Minibinder design against a DUF309 domain-containing protein

The target is a DUF309 domain-containing protein from Paenibacillaceae.

Target sequence: MSRYPDEYVQYLIYFHADRDYFECHEVLEEYWKEHPEDPRGGAYVVLIQIAVASYHERRGRRSGAAKMLQGAVERLARTSLAPLGLDQEETLARLEKRLRELEAGDKPFEDLNLPIADPELLDLCREQCRGRADWERPSPMEDLFLLNKHTLRDRSGVIAERLRQKELRLAERRSSSRPGQAEGQ

Starting minibinder sequence: QREEEEDEREQLRKMLSRMMDIFFEDDPDDDDDDGDDSSEENEDAEADEALRQFQQAIDAFEKRNRQ

A model of the two together, with the target as the first chain:
């Protein structure tokens, strides 16, 4: 009988060891959707927003990252992280500091670390990340796969449509060297 | 009613998932003929609106489900 869902422990490991913020949001979104009986839903939403913000900040999308992080801070004002073994006040302090840094715009990316207050949870996470990646390592910024995972997952339909549109534009260019631009066909 | 809750949770999950995508998809749409110089402000406005819509939807969802 675990106090913490496996998916939440996976989130913490993805977040602090693998630095896989894309998987963070995937695993918690799925758990949140499938477990309405878990009363910690608001806390999971905060954590998803933090992961989304971290992903975009790492990719240089500061404005979007700041907006997402601001949403997490606002929700944290009415949502407790304590049932998830996290330090509420220190988490808020770290998020607010990061928002100020994003607004200032002159600091290179640094990963956030969420302050785990329950030592049993911290021990569990460190044990499970053994042989995988170091706990609280900096993001491997040279790993383009990790940094761009959203473009690789569930992209087949998006890629097919963009290719189709690109082919249509190229065909229109070939057609426009001859008269006959269509007006709705 | 349970089917409505499942649909609503899925819509909320999709809104969250789209926030991961919104901030990434800038390049191909930049080539639209525009002549309008509100390009970056439009992206911020779209992201702001998406976040606001999500916040409103999740708050309404939680209120209806006594969460």
């Amino acid at each position: 009988m675990s106090r913490y869902p496996d998916e939440y422990v996976q989130y913490l490991i993805y977040f602090h060891a693998d630095r896989d913020y894309f998987e963070c949001h995937e695993v918690l979104e799925e758990y949140w959707k499938e477990h309405p009986e878990d009363p910690r839903g608001g806390a999971y939403v905060v954590l998803i927003q933090i992961a989304v913000a971290s992903y975009h900040e790492r990719r240089g999308r500061r404005s979007g990252a700041a907006k997402m992080l601001q949403g997490a801070v606002e929700r944290l004002a009415r949502t407790s992280l304590a049932p998830l073994g996290l330090d509420q006040e220190e988490t808020l302090a770290r998020l607010e500091k990061r928002l100020r840094e994003l607004e200032a715009g002159d600091k290179p990316f640094e990963d956030l670390n969420l302050p785990i207050a329950d030592p049993e949870l911290l021990d569990l996470c460190r044990e499970q990340c053994r042989g995988r990646a170091d706990w609280e390592r900096p993001s491997p910024m040279e790993d383009l796969f990790l940094l761009n995972k959203h473009t690789l997952r569930d992209r087949s339909g998006v890629i097919a449509e963009r290719l189709r549109q690109k082919e249509l534009r190229l065909a229109e260019r070939r057609s426009s060297s001859r008269p006959g631009q269509a007006e709705g066909q | 009613q349970r089917e409505e809750e499942e649909d609503e949770r899925e819509q909320l999950r999709k809104m969250l998932s789209r926030m991961m995508d919104i901030f990434f998809e800038d390049d191909p749409d930049d080539d639209d003929d525009d002549g309008d110089d509100s390009s970056e402000e439009n992206e911020d406005a779209e992201a702001d609106e998406a976040l606001r819509q999500f916040q409103q939807a999740i708050d309404a969802f939680e209120k209806r489900n006594r969460q």

All structures here are computer models, and every effect on binding is predicted from them rather than measured.

The first design carries p.Leu12Ile, in the binder's first helix, and ranks higher than the starting sequence. Isoleucine rests against target Trp32 just as leucine does, with its branch point closer to the backbone. Elsewhere, binder Phe54 picks up target Gln49, and binder Asp44 stops packing on target Lys67. The new shape may fit the tryptophan ring better, though the contacts alone do not show why. This design becomes the baseline for further mutations.

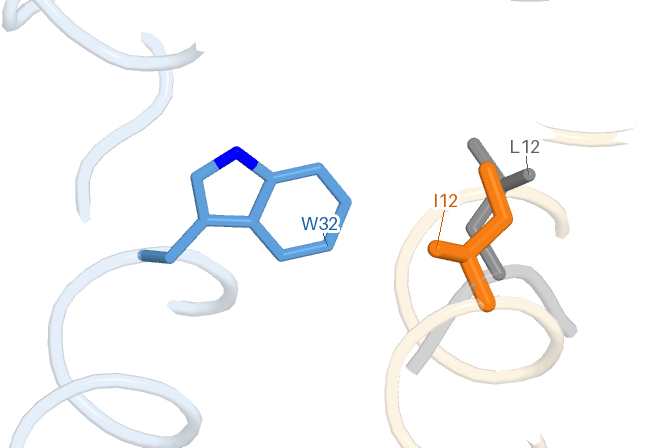
The p.Leu12Ile site beside target Trp32, with the old side chain in gray, the new one in orange and target residues in blue. These views use one predicted model apiece and draw its polar contacts as dashes; the text counts only contacts that most of the models share.

Combining p.Arg9Phe, p.Met20Tyr and p.Ile22Ser, all in the first helix, gives a predicted loss, and the binder cannot be placed reliably. In the baseline, Arg9 hydrogen-bonds to the backbone of target Trp32, which a phenylalanine side chain cannot do. Binder Met20 lies among target Phe22, His25, Val52 and Tyr55, where a rigid ring may fit poorly, while binder Ile22 has no stable partner. The cause cannot be narrowed to one mutation, and none is kept.

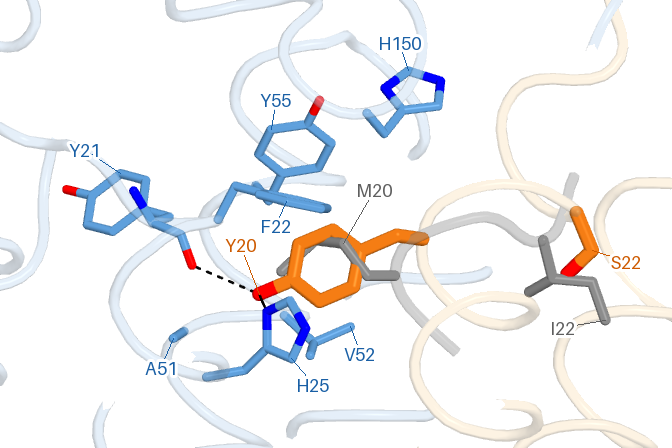
The p.Met20Tyr and p.Ile22Ser sites, with target residues including Phe22, His25, Val52 and Tyr55.

With p.Phe61Tyr, in the second helix, the design ranks higher. Both rings lie against target Trp32, and the added hydroxyl has no evident partner. The visible change is at binder Arg9, whose hydrogen bond moves from the backbone of target Trp32 to that of Lys33. A small local adjustment may be responsible, but the reason is unclear. Tyr61 joins the baseline.

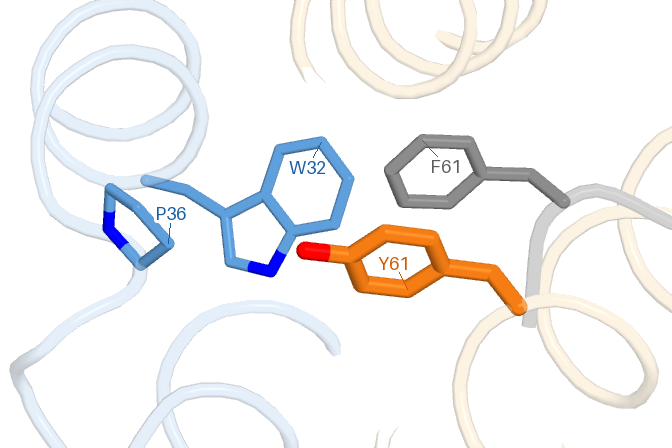
The p.Phe61Tyr site with target Trp32 and Pro36.

The second-helix pair p.Ala47Phe and p.Gln55Glu brings a predicted gain. Binder Ala47 has no lasting hold on the target, whereas phenylalanine reaches target His56, Gly64 and Met68. Glycine's lack of a side chain plausibly leaves room for a ring here, and binder Phe23 shifts its packing from target Met68 to Arg61. Position 55 only grazes the target with either residue. The new packing is the likelier explanation, although the mutations are not tested apart. Both are carried forward.

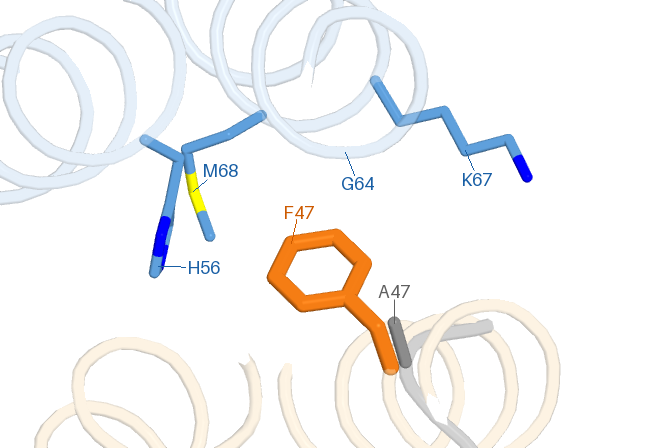
The p.Ala47Phe site with target His56, Gly64, Lys67 and Met68, with the old binder laid onto the new pose.

On its own, p.Arg9Gln causes a large predicted loss. This first-helix arginine lies along target Trp32, Lys33 and Pro36 and donates a hydrogen bond to the Lys33 backbone. Glutamine still touches Trp32 and Lys33 but loses the proline and the bond. Farther off, binder Phe24 leaves target Arg155 and Val158. Arginine's length and charged tip seem necessary to reach the backbone at the end of this target helix, and Arg9 stays.

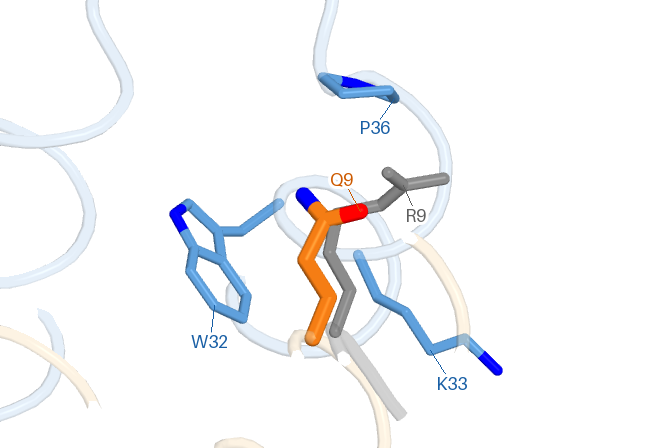
The p.Arg9Gln site with target Trp32, Lys33 and Pro36.

The second-helix mutation p.Ile58Leu leaves the ranking about level. Isoleucine touches target Trp32 and Arg75, and leucine keeps Arg75 while trading Trp32 for Val45. One nonpolar contact appears to compensate for another, so either shape seems acceptable. The baseline retains Ile58.

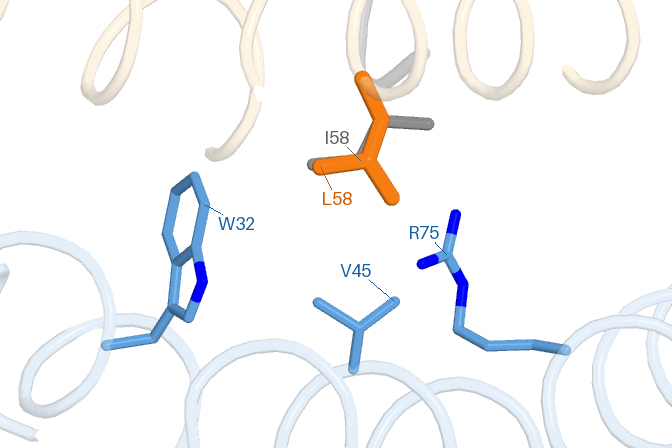
The p.Ile58Leu site with target Trp32, Val45 and Arg75.

In the loop between the binder's helices, p.Phe24Tyr makes no appreciable predicted difference. Phenylalanine lies against target Arg155, Val158 and Arg162, while tyrosine merely brushes Arg162. Giving up that packing costs so little that an aromatic ring probably contributes little on this arginine-rich surface. The mutation is not adopted.

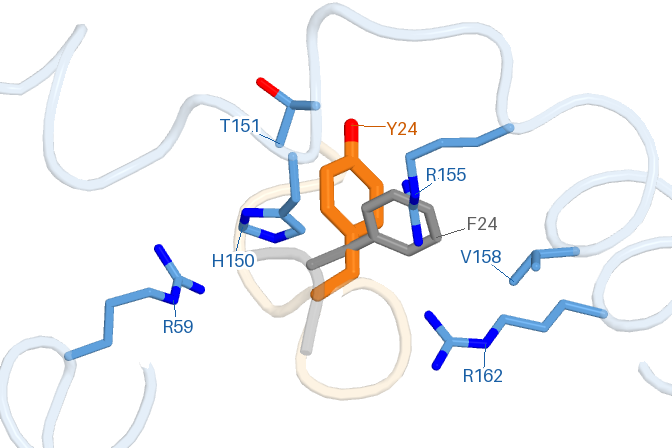
The p.Phe24Tyr site, with target residues including Arg155, Val158 and Arg162.

A design with p.Met20Ser and p.Phe54Lys ranks far lower and has no dependable binding pose. Serine is too short to fill the space that binder Met20 occupies among target Phe22, His25, Val52 and Tyr55. On the second helix, lysine puts a charge where Phe54 rests on target Gln49. Each mutation removes a hydrophobic side chain from the interface, so either could be responsible, and both are dropped.

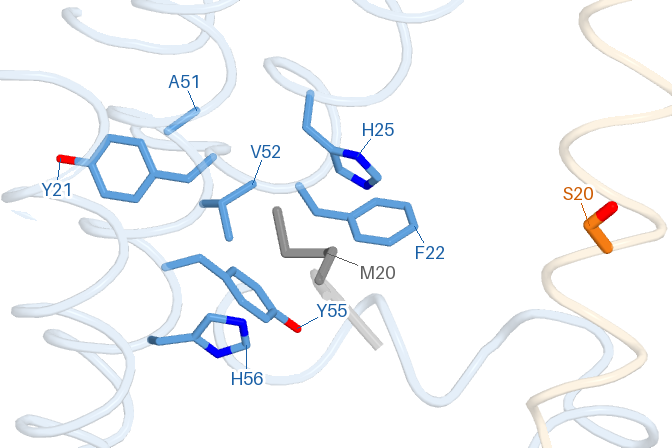
The p.Met20Ser site, with target residues including Phe22, His25, Val52 and Tyr55, with the variant laid onto the earlier design's pose.

Pairing p.Phe47Leu with p.Ile58Glu also produces a large predicted loss, again with the binder's placement uncertain. Leucine offers less surface than the ring that covers target His56, Gly64 and Met68. Glutamate might suit target Arg75, but it also brings a charge to where isoleucine meets target Trp32. Reduced hydrophobic packing along the second helix is a reasonable explanation, with the share of each mutation unknown. The baseline stands.

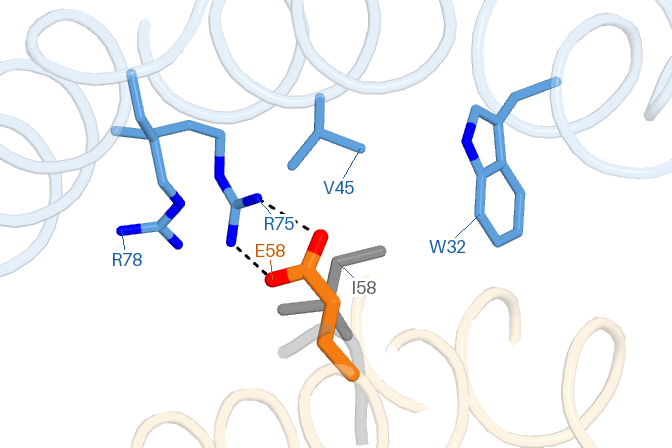
The p.Ile58Glu site with target Trp32, Val45, Arg75 and Arg78.

The combination of p.Glu10Arg, p.Phe23Ile and p.Glu43Asp ranks lower, and the binder shifts on the target. Arginine at position 10 replaces a salt bridge to target Lys33 with a like charge that hardly touches it. In the loop, Ile23 keeps target His56 but loses the packing on Arg61 and the backbone hydrogen bonds to Arg59 and His150. On the second helix, the shorter Asp43 still pairs with target Arg162 but no longer with Arg61. Every site gives something up, so the loss may be shared, and all are discarded.

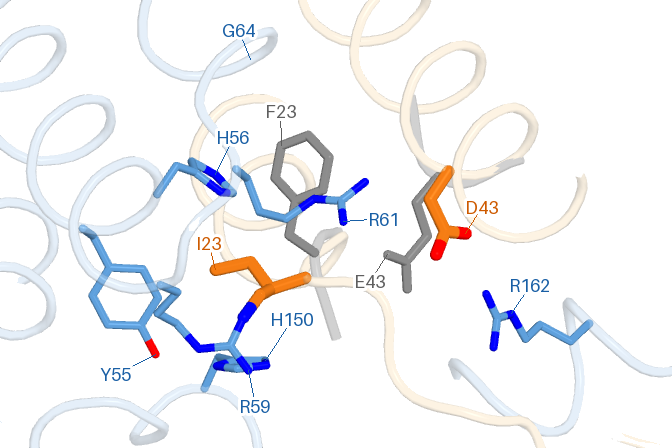
The p.Phe23Ile and p.Glu43Asp sites, with target residues including His56, Arg59, Arg61, His150 and Arg162.

Near the end of the first helix, p.Asp21Glu yields neither a predicted gain nor a loss. Aspartate forms a salt bridge with target Arg153, while the longer glutamate finds no regular partner. Binder Phe23 and Phe24 also shed contacts, including Phe23's backbone bond to target His150. These interactions appear dispensable, and Asp21 remains.

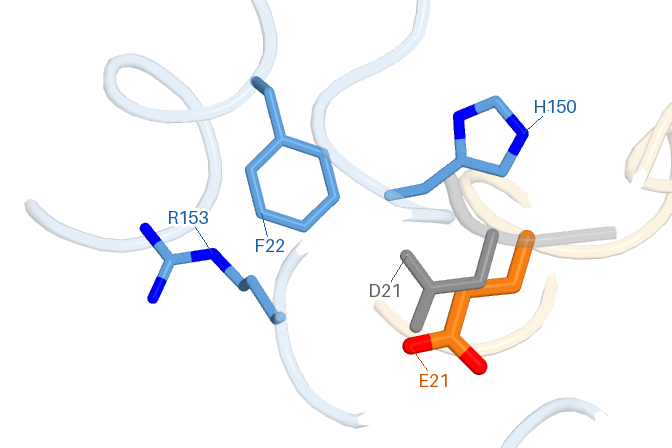
The p.Asp21Glu site with target Phe22, His150 and Arg153.

With p.Leu51Ser, on the second helix, the design ranks about the same. Leucine touches target Lys67 and Met68, and serine only Lys67. Nearby, binder Phe47 adds a contact with Lys67, while binder Glu55 gains a hydrogen bond to target Gln49 and a salt bridge to Arg75. The neighbors may be making up for the smaller side chain. Leu51 is retained.

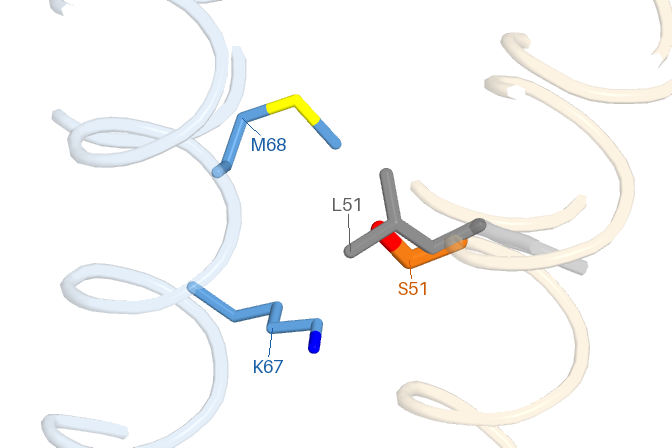
The p.Leu51Ser site with target Lys67 and Met68.

Together, p.Glu10Leu, p.Arg13Lys and p.Asp34Trp are predicted to be roughly neutral. Binder Leu10 still packs on target Lys33, without the salt bridge. Binder Lys13 preserves arginine's charge and its contacts with target Glu29 and Lys33, and adds Glu30. Loop position 34 stays clear of the target with either residue. The Glu10 salt bridge therefore looks optional, unless another change offsets its removal. None of these enters the baseline.

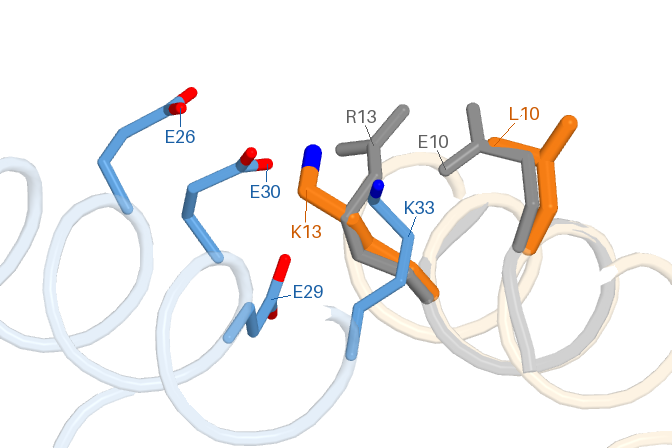
The p.Arg13Lys and p.Glu10Leu sites with target Glu26, Glu29, Glu30 and Lys33.

A large predicted loss follows p.Met20Ser with p.Phe23Ile, and no trustworthy pose emerges. The mutations remove both the methionine seated by target Val52 and Tyr55 and the ring lying on target His56 and Arg61. Ile23 still allowed a pose when Met20 was present, whereas every design replacing Met20 so far lacks one. That points toward the methionine as an anchor, though it is never changed alone. The baseline is unchanged.

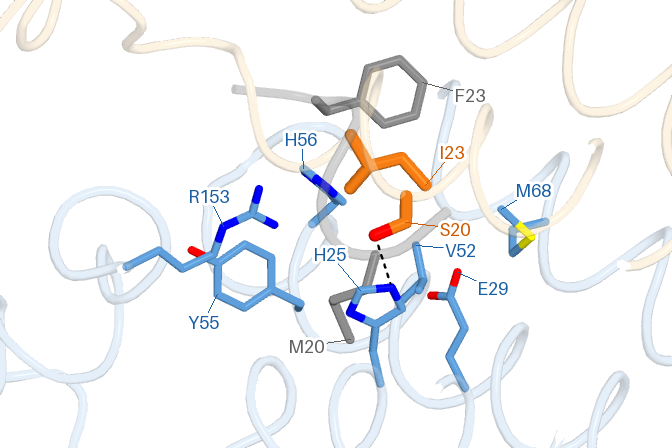
The p.Met20Ser and p.Phe23Ile sites, with target residues including His25, Val52, Tyr55 and His56.

Introducing p.Asp33His and p.Leu51Glu leaves the design level with the baseline. Loop position 33 has no consistent target contact before or after. Binder Glu51 behaves like the earlier serine, keeping target Lys67 and losing Met68, while binder Glu55 again engages target Gln49 and Arg75. Position 51 appears to tolerate polar residues without benefiting from them, and neither mutation is kept.

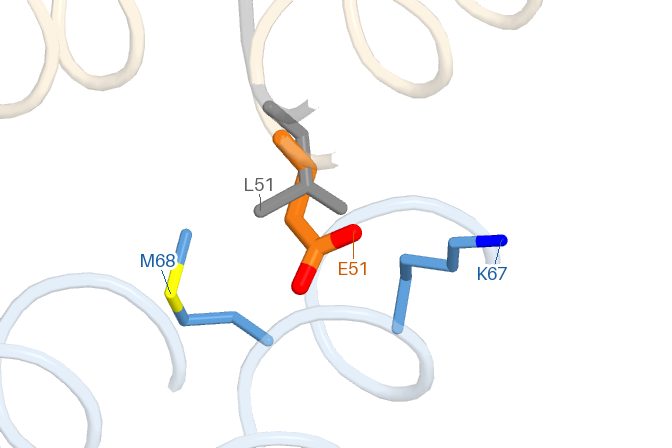
The p.Leu51Glu site with target Lys67 and Met68.

For p.Asn42Phe, early in the second helix, the prediction is essentially unchanged. Asparagine touches target Arg169, but the larger phenylalanine settles on nothing, and binder Phe23 loses its backbone bond to target His150. Added hydrophobic bulk seems to have no surface to cover here, so Asn42 stays.

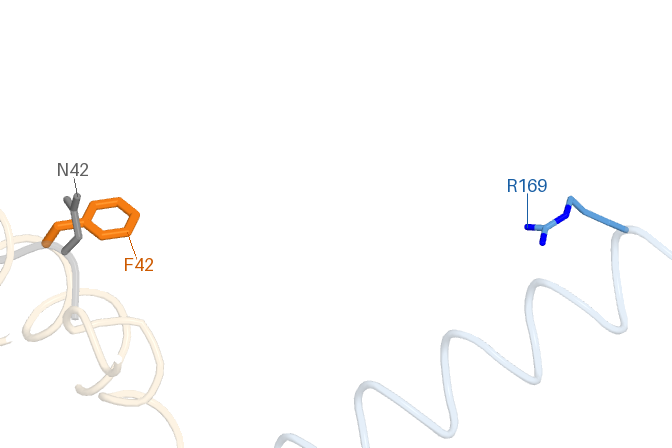
The p.Asn42Phe site with target Arg169.

The design carrying p.Glu6Ile, p.Phe23Tyr and p.Phe24Asp ranks higher. On the first helix, Ile6 packs on target Lys33 and Pro36, where glutamate had no stable contact, and binder Arg2 and Glu5 also engage that region. Binder Tyr23 keeps the ring on target His56 and Arg61 and adds a hydrogen bond to the Gly64 backbone. Binder Asp24 replaces aromatic packing with salt bridges to target Arg155 and Arg162, a natural match for their charge. Meanwhile, binder Tyr61 leaves target Trp32, and Arg9's hydrogen bond returns to the Trp32 backbone. Each mutation could contribute, and all pass into the baseline.

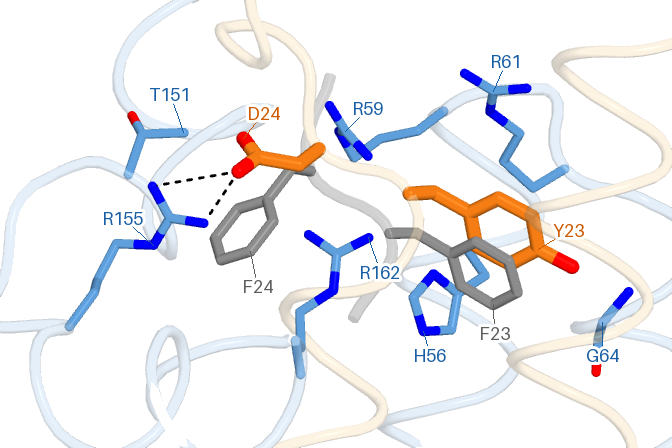
The p.Phe23Tyr and p.Phe24Asp sites, with target residues including His56, Arg61, Gly64, Arg155 and Arg162.

Making p.Tyr23Ile and p.Ile58Leu results in a predicted loss. Binder Ile23 touches target Tyr55, His56, Arg59 and Arg61 but loses both the packing and the hydrogen bond at Gly64. Binder Leu58 keeps target Arg75 and gives up Trp32, and binder Glu46 and Asp59 lose salt bridges to target Arg162 and Arg75, respectively. Since Leu58 alone was neutral on an earlier baseline, the missing tyrosine is the likelier cause. Neither mutation is retained.

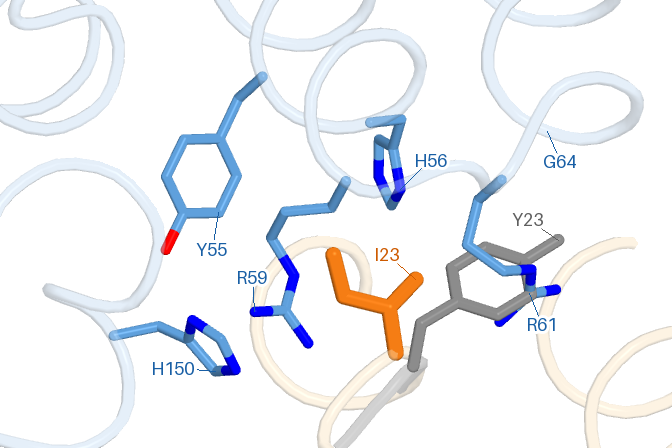
The p.Tyr23Ile site, with target residues including Tyr55, His56, Arg59, Arg61 and Gly64.

The best design overall carries p.Glu6Ile, p.Leu12Ile, p.Phe23Tyr, p.Phe24Asp, p.Ala47Phe, p.Gln55Glu and p.Phe61Tyr. It ranks far higher than the start, and its interface is predicted with confidence.

Final sequence: QREEEIDEREQIRKMLSRMMDIYDEDDPDDDDDDGDDSSEENEDAEFDEALRQFEQAIDAYEKRNRQ

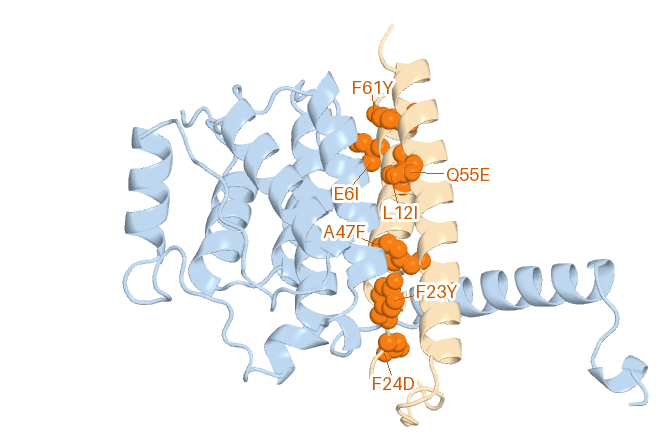
The whole final complex, with the target in pale blue, the binder in pale orange and side chains that differ from the start as orange spheres.

Against this target, the predictions favor a binder that covers the region around target Trp32, Lys33 and Pro36. Arginine at binder position 9 has the clearest support, with its long reach to the target backbone. Isoleucine at 12 and tyrosine at 61 each bring a predicted gain alone, and aliphatic side chains suit positions 6 and 58. In the center, the favored arrangement has methionine at 20, among target Phe22, His25, Val52 and Tyr55, with tyrosine at 23 and phenylalanine at 47 over target His56 and Gly64. Acidic residues suit the surrounding positive charges, as with binder Asp24 at target Arg155 and Arg162, or binder Asp59 and Glu62 at target Arg75. Support for these choices, beyond positions 9, 12 and 61, comes mostly from combined mutations or modelled contacts.

The predictions argue against shortening Arg9 to glutamine and, less directly, against replacing Met20, losing the rings at 23 and 47, or putting charges at 54 and 58. Positions 21, 33, 34, 42 and 51 tolerate the substitutions tried, but offer no predicted gain.